# Side-chain replacements in a nanobody against a Hymenobacter viral A-type inclusion protein

The starting design was a 121-residue nanobody (VHH) modelled against a helical surface of the viral A-type inclusion protein from Hymenobacter.

Target sequence, possibly a single domain: MLLACQSTPEQSPTGGPAPENTRAAVLQHHDALMARLNGLVQEQLRSKGQLKTLARDTAPEALRRPEARRLRRLLGGLRAAEEAMMTWMHQYQEPDTARLTAHQYEDFWATEAEELRALDRLMSQALDSARTVR

Starting nanobody: QVQLVESGGGLVQPGGSLRLSCAASGRKFRLWVINWVRQPPGKGLEWVSGIDVGGSFTTYADSVEGRFTIIRDNDKKMVYLQMTSLKTEDTAVYYCAKGADFGNIELLDYEGQGTQVTVSS

Here is the predicted structure of the unmutated complex.
């Protein structure tokens, strides 16, 4: 698997950044998001640990129940963000350039670029929520 | 370009049931974490329920837990909200939205026109 996730960013001959919505830009963005997956995993482990600590807590159940619900929602969001990233990678296939017009090829990558921006927001939101609550 | 379209609302009596649908367009639905939110008449949005990409994790607002069920069908690109034991306070326009911060209405993406649910005797 190439691991399109490891491609070097495309540069224009004029030295400007690669145009967004290109294959190179999409793969560069994906690689940047993959580098952040460890943060999602670490926050999941932290939230699971907090749930285990709460299960052993001697505080009344009425106090523990709202906190447990909050931690389960937080963990659910972190897992959902990780699963969405893994789903994108699992479903990724290079478009068949022999069967596409130039416009269709551009539209394919524009769609992927938009979805990676949505994944970036999803991932950032989950991490922010996990790091705000301590 | 609206990618989530809500339907299935209507007028029902208290105690009745409805199933709302959220139809997704495009090939990316399997990546989307989906929530239902609602706007009661003259009030702001409130979060109702959320479901992860695989459908294995679901969560609900306290006011609807036990009465509403969120379901997803990735092959059909659909999310449903099965509502039972409806109450007059469930009257609202219902929207589906994207986002992983379950319960935090400020961080959810809303796209569609919504579907009206009216619970009245």
């Amino acid at each position: 698997m190439l691991l399109a996730c490891q491609s070097t960013p495309e540069q224009s001959p004029t030295g400007g950044p690669a145009p967004e919505n290109t294959r190179a830009a999409v793969l560069q963005h994906h690689d940047a998001l993959m580098a952040r997956l460890n943060g999602l995993v670490q926050e999941q482990l932290r939230s699971k640990g907090q749930l285990k600590t709460l299960a052993r807590d001697t505080a009344p159940e009425a106090l523990r129940r709202p906190e447990a619900r909050r931690l389960r929602r937080l963990l659910g969001g972190l897992r959902a963000a990780e699963e969405a990233m893994m789903t994108w990678m699992h479903q990724y296939q290079e478009p068949d350039t022999a069967r596409l017009t130039a416009h269709q090829y551009e539209d394919f990558w524009a769609t992927e670029a938009e979805e990676l921006r949505a994944l970036d927001r999803l991932m950032s939101q989950a991490l922010d929520s996990a790091r705000t609550v301590r | 370009q609206v990618q989530l379209v809500e339907s299935g609302g209507g007028l029902v009596q208290p105690g009745g049931s409805l199933r709302l649908s959220c139809a997704a367009s495009g090939r990316k639905f399997r990546l989307w974490v989906i929530n239902w939110v609602r706007q009661p008449p003259g009030k702001g949005l409130e979060w109702v329920s959320g479901i992860d990409v695989g459908g294995s994790f679901t969560t609900y607002a306290d006011s609807v837990e036990g009465r509403f069920t969120i379901i997803r069908d990735n092959d059909k690109k659909m999310v449903y909200l099965q509502m039972t034991s409806l109450k007059t306070e469930d009257t609202a326009v219902y929207y589906c939205a994207k986002g992983a911060d379950f319960g935090n209405i400020e961080l959810l993406d809303y796209e569609g026109q919504g579907t009206q649910v009216t619970v009245s005797s």

All structures and binding outcomes here were computed, not measured. Residues are numbered sequentially along each chain, without an antibody scheme.

The binder's F57 and F102 lay over the target's G76 and its neighbors, V33 and A100 met target L122, and L31 rested on target T87 and W88. Salt bridges joined binder R27 and K28 to target E112, D62 to target R69, and D109 to target R121. This design was the first running best, and each variant was built on the running best of the time.

(1) R30->L and F102->M together replaced an arginine resting on target Q91 and a ring covering target G76 and G77. This variant was expected to bind far more weakly than the start. It could not be placed reliably on the target. Glycines expose helix backbone that a flat ring may cover better than methionine, but the two effects were not separated.

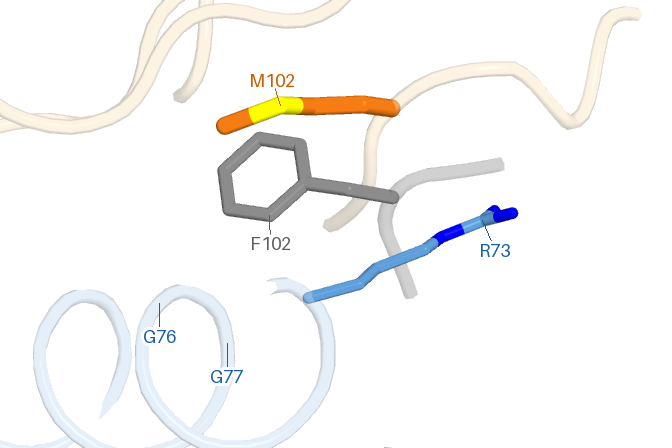
F102->M, with the old side chain in gray, the new one in orange, and target R73, G76 and G77 in blue. Each close-up shows one of several predicted models, with close polar atoms joined by dashes; a bond that most other predictions lack is treated as absent in the text.

(2) L107->S replaced a leucine that lay against target Q125. Predicted binding went up, and the variant became the running best. S107 formed a backbone hydrogen bond with Q125, while binder R27 reached target T111 and V53 left target A84. A small residue probably let the glutamine's polar amide approach the main chain.

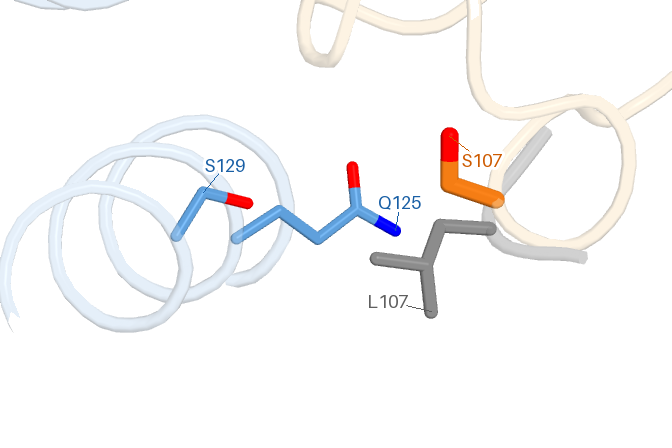
L107->S beside target Q125 and S129.

(3) D101->K reversed the charge of a residue hydrogen-bonded to target S129. Affinity was estimated to be lower than that of the running best, so D101 stayed. The lysine leaned on target Q125 and S129 without that bond. A long, positive side chain may have fitted poorly here, outweighing new contacts from binder L31 to target L119 and from A100 to target Q125.

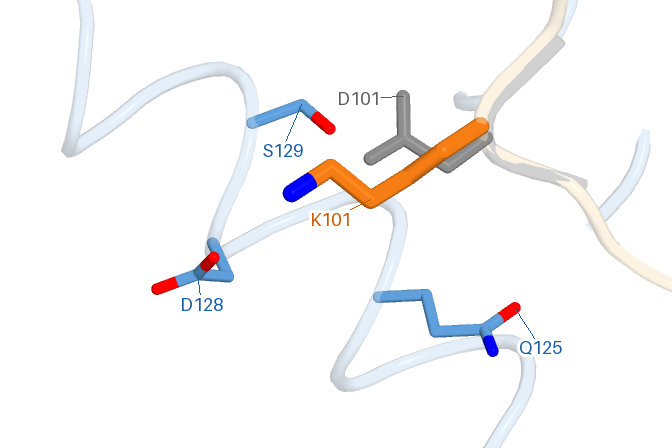
D101->K with target Q125, D128 and S129.

(4) V53->N put an amide in place of a valine touching target E83. Relative to the running best, it raised predicted affinity and was carried forward. N53 sat against target A80 and hydrogen-bonded to its backbone, and binder A100 gained a backbone hydrogen bond to target Q125. The amide likely anchored the loop to the helix in a way valine could not.

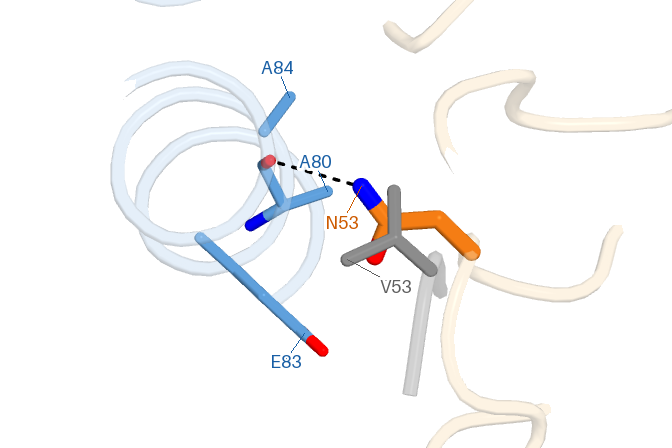
V53->N near target A80, E83 and A84.

(5) R27->N and L31->R were made together. R27 had touched target T111 and paired with E112, while L31 lay on target A84 and T87. Far weaker binding was expected than for the running best, and neither replacement was kept. No dependable pose emerged. Losing a salt bridge or forcing a charge into a nonpolar contact could each have contributed.

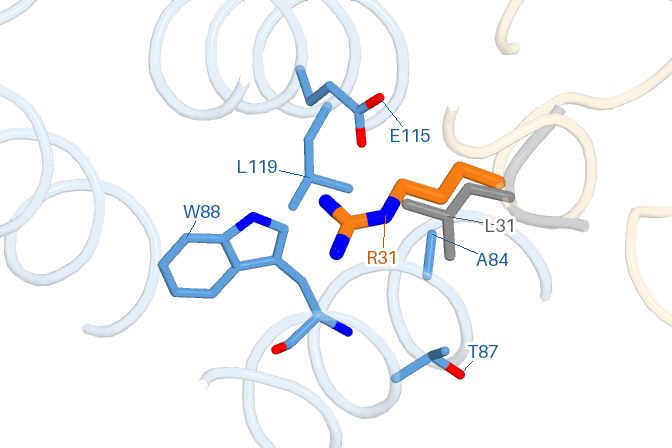
L31->R, laid onto the earlier design's pose, with target A84, T87, W88, E115 and L119.

(6) F57->R replaced a ring lying across target R72, R73 and G76. Computed binding went down sharply, and F57 was retained. The variant's position on the target was uncertain. A plausible cause was that it brought a positive charge beside two target arginines while removing the flat cover over the glycine.

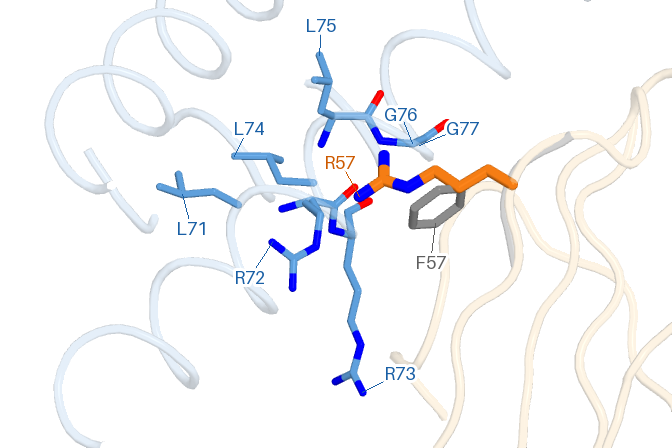
F57->R, laid onto the earlier design's pose, with target residues L71 through G77.

(7) G99->S added a side chain to a glycine that only grazed target Q125. Estimated affinity was far below that of the running best, so the glycine stayed. The serine found no lasting partner. Binder N53 picked up target E83, but V33 left target L122, and both A100 and S107 lost their backbone hydrogen bonds to target Q125. The loop's shape may have depended on glycine's small size or backbone freedom.

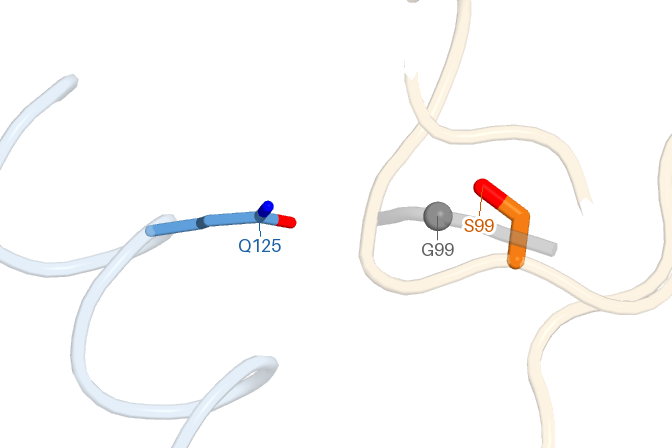
G99->S next to target Q125.

(8) K28->T shortened and neutralized a residue resting on target E115. With the running best as the baseline, it raised modelled affinity and was kept. T28 contacted target E114, E115 and A118, and binder R30 gained a salt bridge to E115. Binder L31 traded target T87 for E115 and L119. The compact threonine seemed to let the whole loop settle more closely, even though it gave up a positive charge near acidic residues.

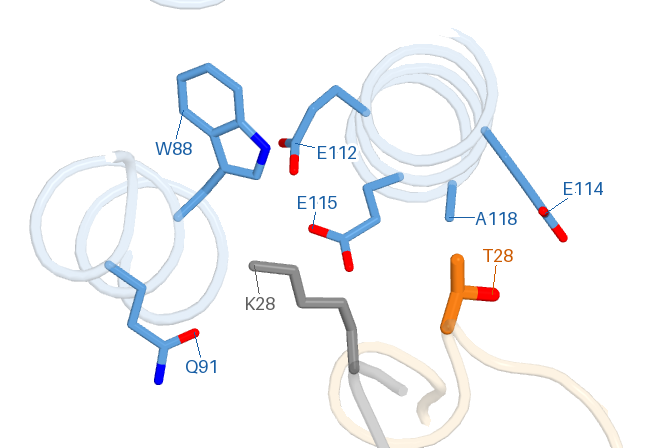
K28->T with target residues including E112, E114, E115 and A118.

(9) N53->F replaced the asparagine that touched target A80 and bonded to its backbone. The variant was expected to bind much more weakly than the running best and was set aside. The ring lay on target E83, A84 and T87 instead. Its broader contact apparently did not make up for the lost hydrogen bond.

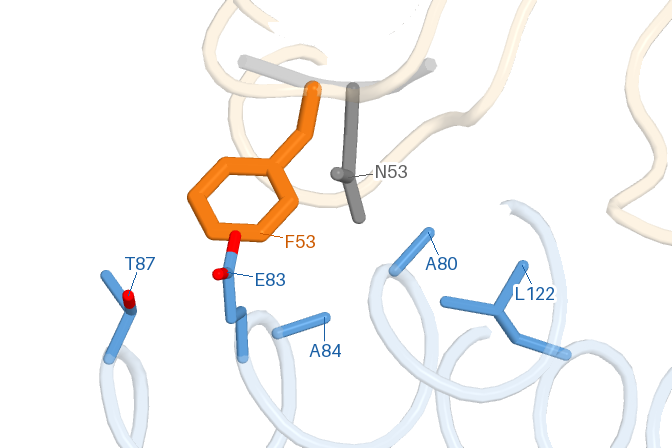
N53->F among target A80, E83, A84, T87 and L122.

(10) N53->I and A100->M altered both the bond to target A80 and an alanine that touched target L122 and made a backbone hydrogen bond to Q125. Predicted binding fell steeply, leaving the running best unchanged. No pose was reliable enough to show new contacts. Isoleucine's side chain cannot hydrogen-bond, and methionine may have crowded the helix, but neither was tested alone.

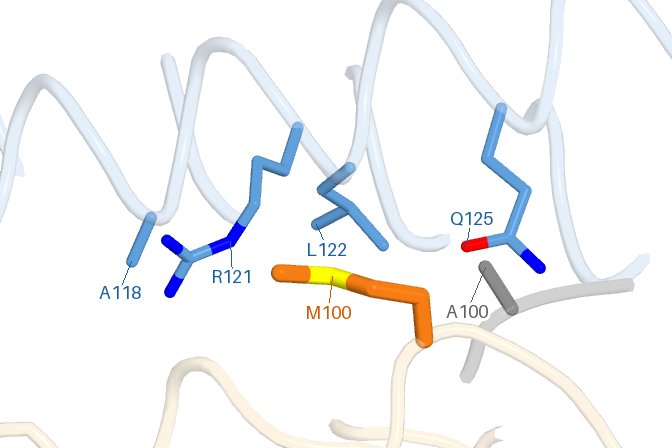
A100->M with target A118, R121, L122 and Q125.

(11) N53->P exchanged the same asparagine, still bonded to target A80, for proline. Affinity was estimated to be far lower than that of the running best, and N53 remained. Proline kept touching A80 without the hydrogen bond, while binder F102 gained contact with target G77. This again pointed to the bond's importance, although proline may also have distorted the loop.

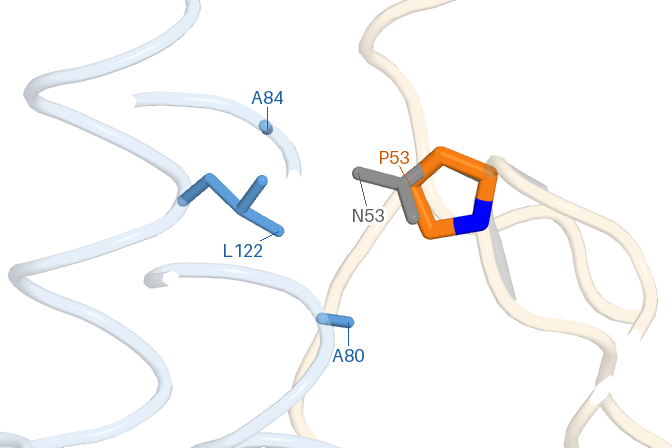
N53->P near target A80, A84 and L122.

(12) L31->A trimmed a leucine that contacted target A84, E115 and L119. Against the running best, it greatly lowered predicted affinity and was dropped. Alanine touched only target A84 and T87. Binder T28, W32 and A100 gained contacts, but R27 lost target T111, T28 lost target E114, and R30 lost its hydrogen bond to target Q91. Leucine's nonpolar reach probably helped to seat this loop.

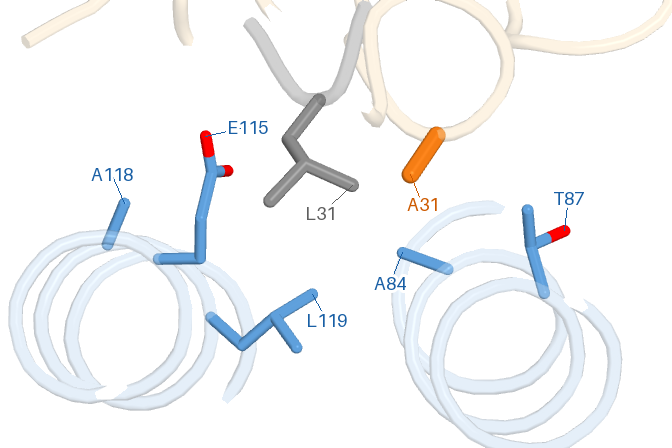
L31->A with target A84, T87, E115, A118 and L119.

(13) R30->Y and G99->Y replaced an arginine bonded to target Q91 and E115 and the glycine that skimmed target Q125. Much weaker binding than the running best's was expected, and the pair was not kept. Y30 touched target T87 and hydrogen-bonded to E115, while Y99 lay on target Q125. Despite gains at binder Q1 and W32, the salt bridge disappeared and binder V33, F57 and S107 lost contacts. The V33 and S107 losses echoed G99->S, suggesting that bulk at position 99 contributed.

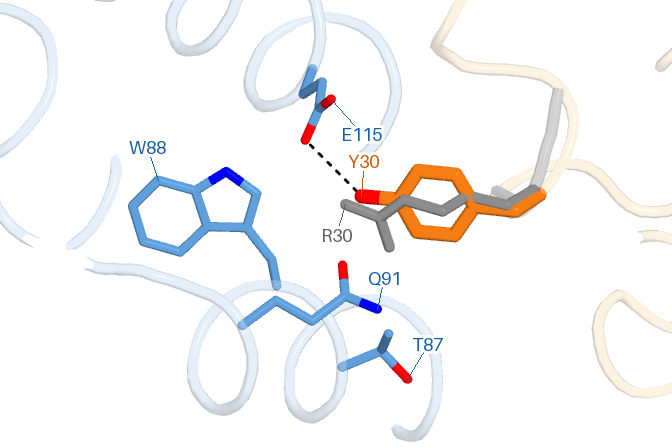
R30->Y beside target T87, W88, Q91 and E115.

(14) L31->D placed an acid where leucine met target A84, E115 and L119. Modelled binding dropped by a wide margin, so L31 stayed. Aspartate touched only target T87. Binder T28 lost target E114 and R30 lost its salt bridge to target E115, although binder E65 paired with target R69. As with alanine, lost nonpolar contact was a likely cause, perhaps compounded by repulsion from E115.

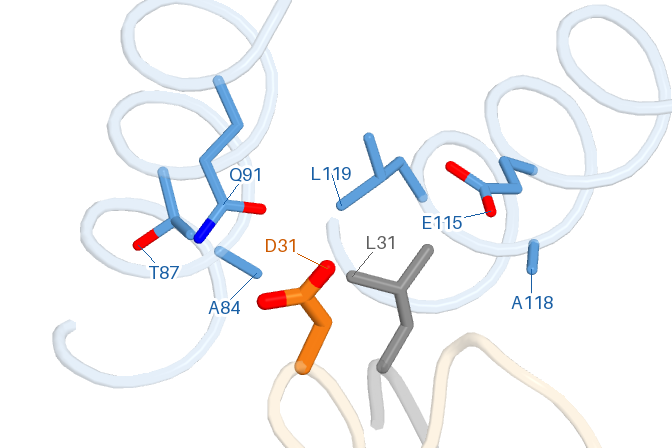
L31->D with target residues including A84, T87, E115 and L119.

(15) D101->A and I105->V changed an aspartate hydrogen-bonded to target S129 and an isoleucine with no consistent target contact. Affinity was estimated to be higher than that of the running best, and both were kept. A101 only brushed target Q125 and S129, and V105 still lacked a stable partner. Binder Q1 gained a backbone hydrogen bond to target E114 and W32 reached target A118 and R121, while L31 left target A84 and F57 left target R72. Contacts at the replaced positions did not explain the gain, and neither replacement could be credited alone.

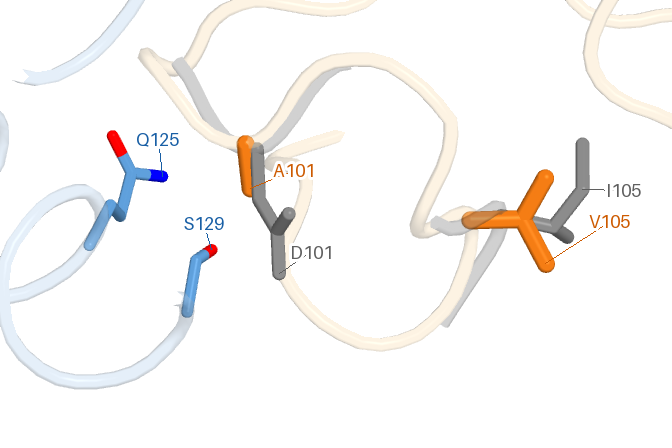
D101->A and I105->V with target Q125 and S129.

The best design overall was variant 15, which carried K28->T, V53->N, D101->A, I105->V and L107->S and was predicted to bind far more tightly than the start.

Final sequence: QVQLVESGGGLVQPGGSLRLSCAASGRTFRLWVINWVRQPPGKGLEWVSGIDNGGSFTTYADSVEGRFTIIRDNDKKMVYLQMTSLKTEDTAVYYCAKGAAFGNVESLDYEGQGTQVTVSS

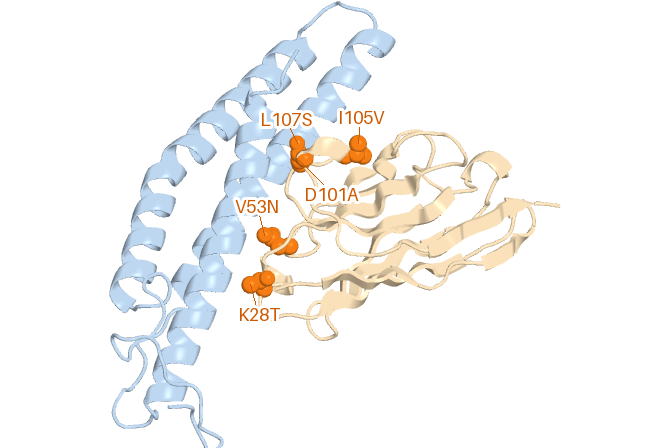
The final complex, with the target in pale blue, the binder in pale orange, and side chains that differ from the start as orange spheres.

For this target, the predictions favored a close fit to the helices. The best-supported binder choices were asparagine at 53 to bond with the backbone of target A80, leucine at 31 to reach target L119, phenylalanine at 57 over target G76, and glycine at 99. Small polar residues were preferred at 28, near target E114 and E115, and at 107, beside target Q125. The final model also placed binder F102 over the target's glycines and W32, V33 and A100 around target L122. Binder R27 and R30 paired with target glutamates, and D62, E65 and D109 with target arginines, though none of these further contacts was tested singly.

The predictions disfavored positive charge at binder positions 57 and 101, a shortened or charged residue at 31, a side chain at 99, and a nonpolar residue in place of the amide at 53.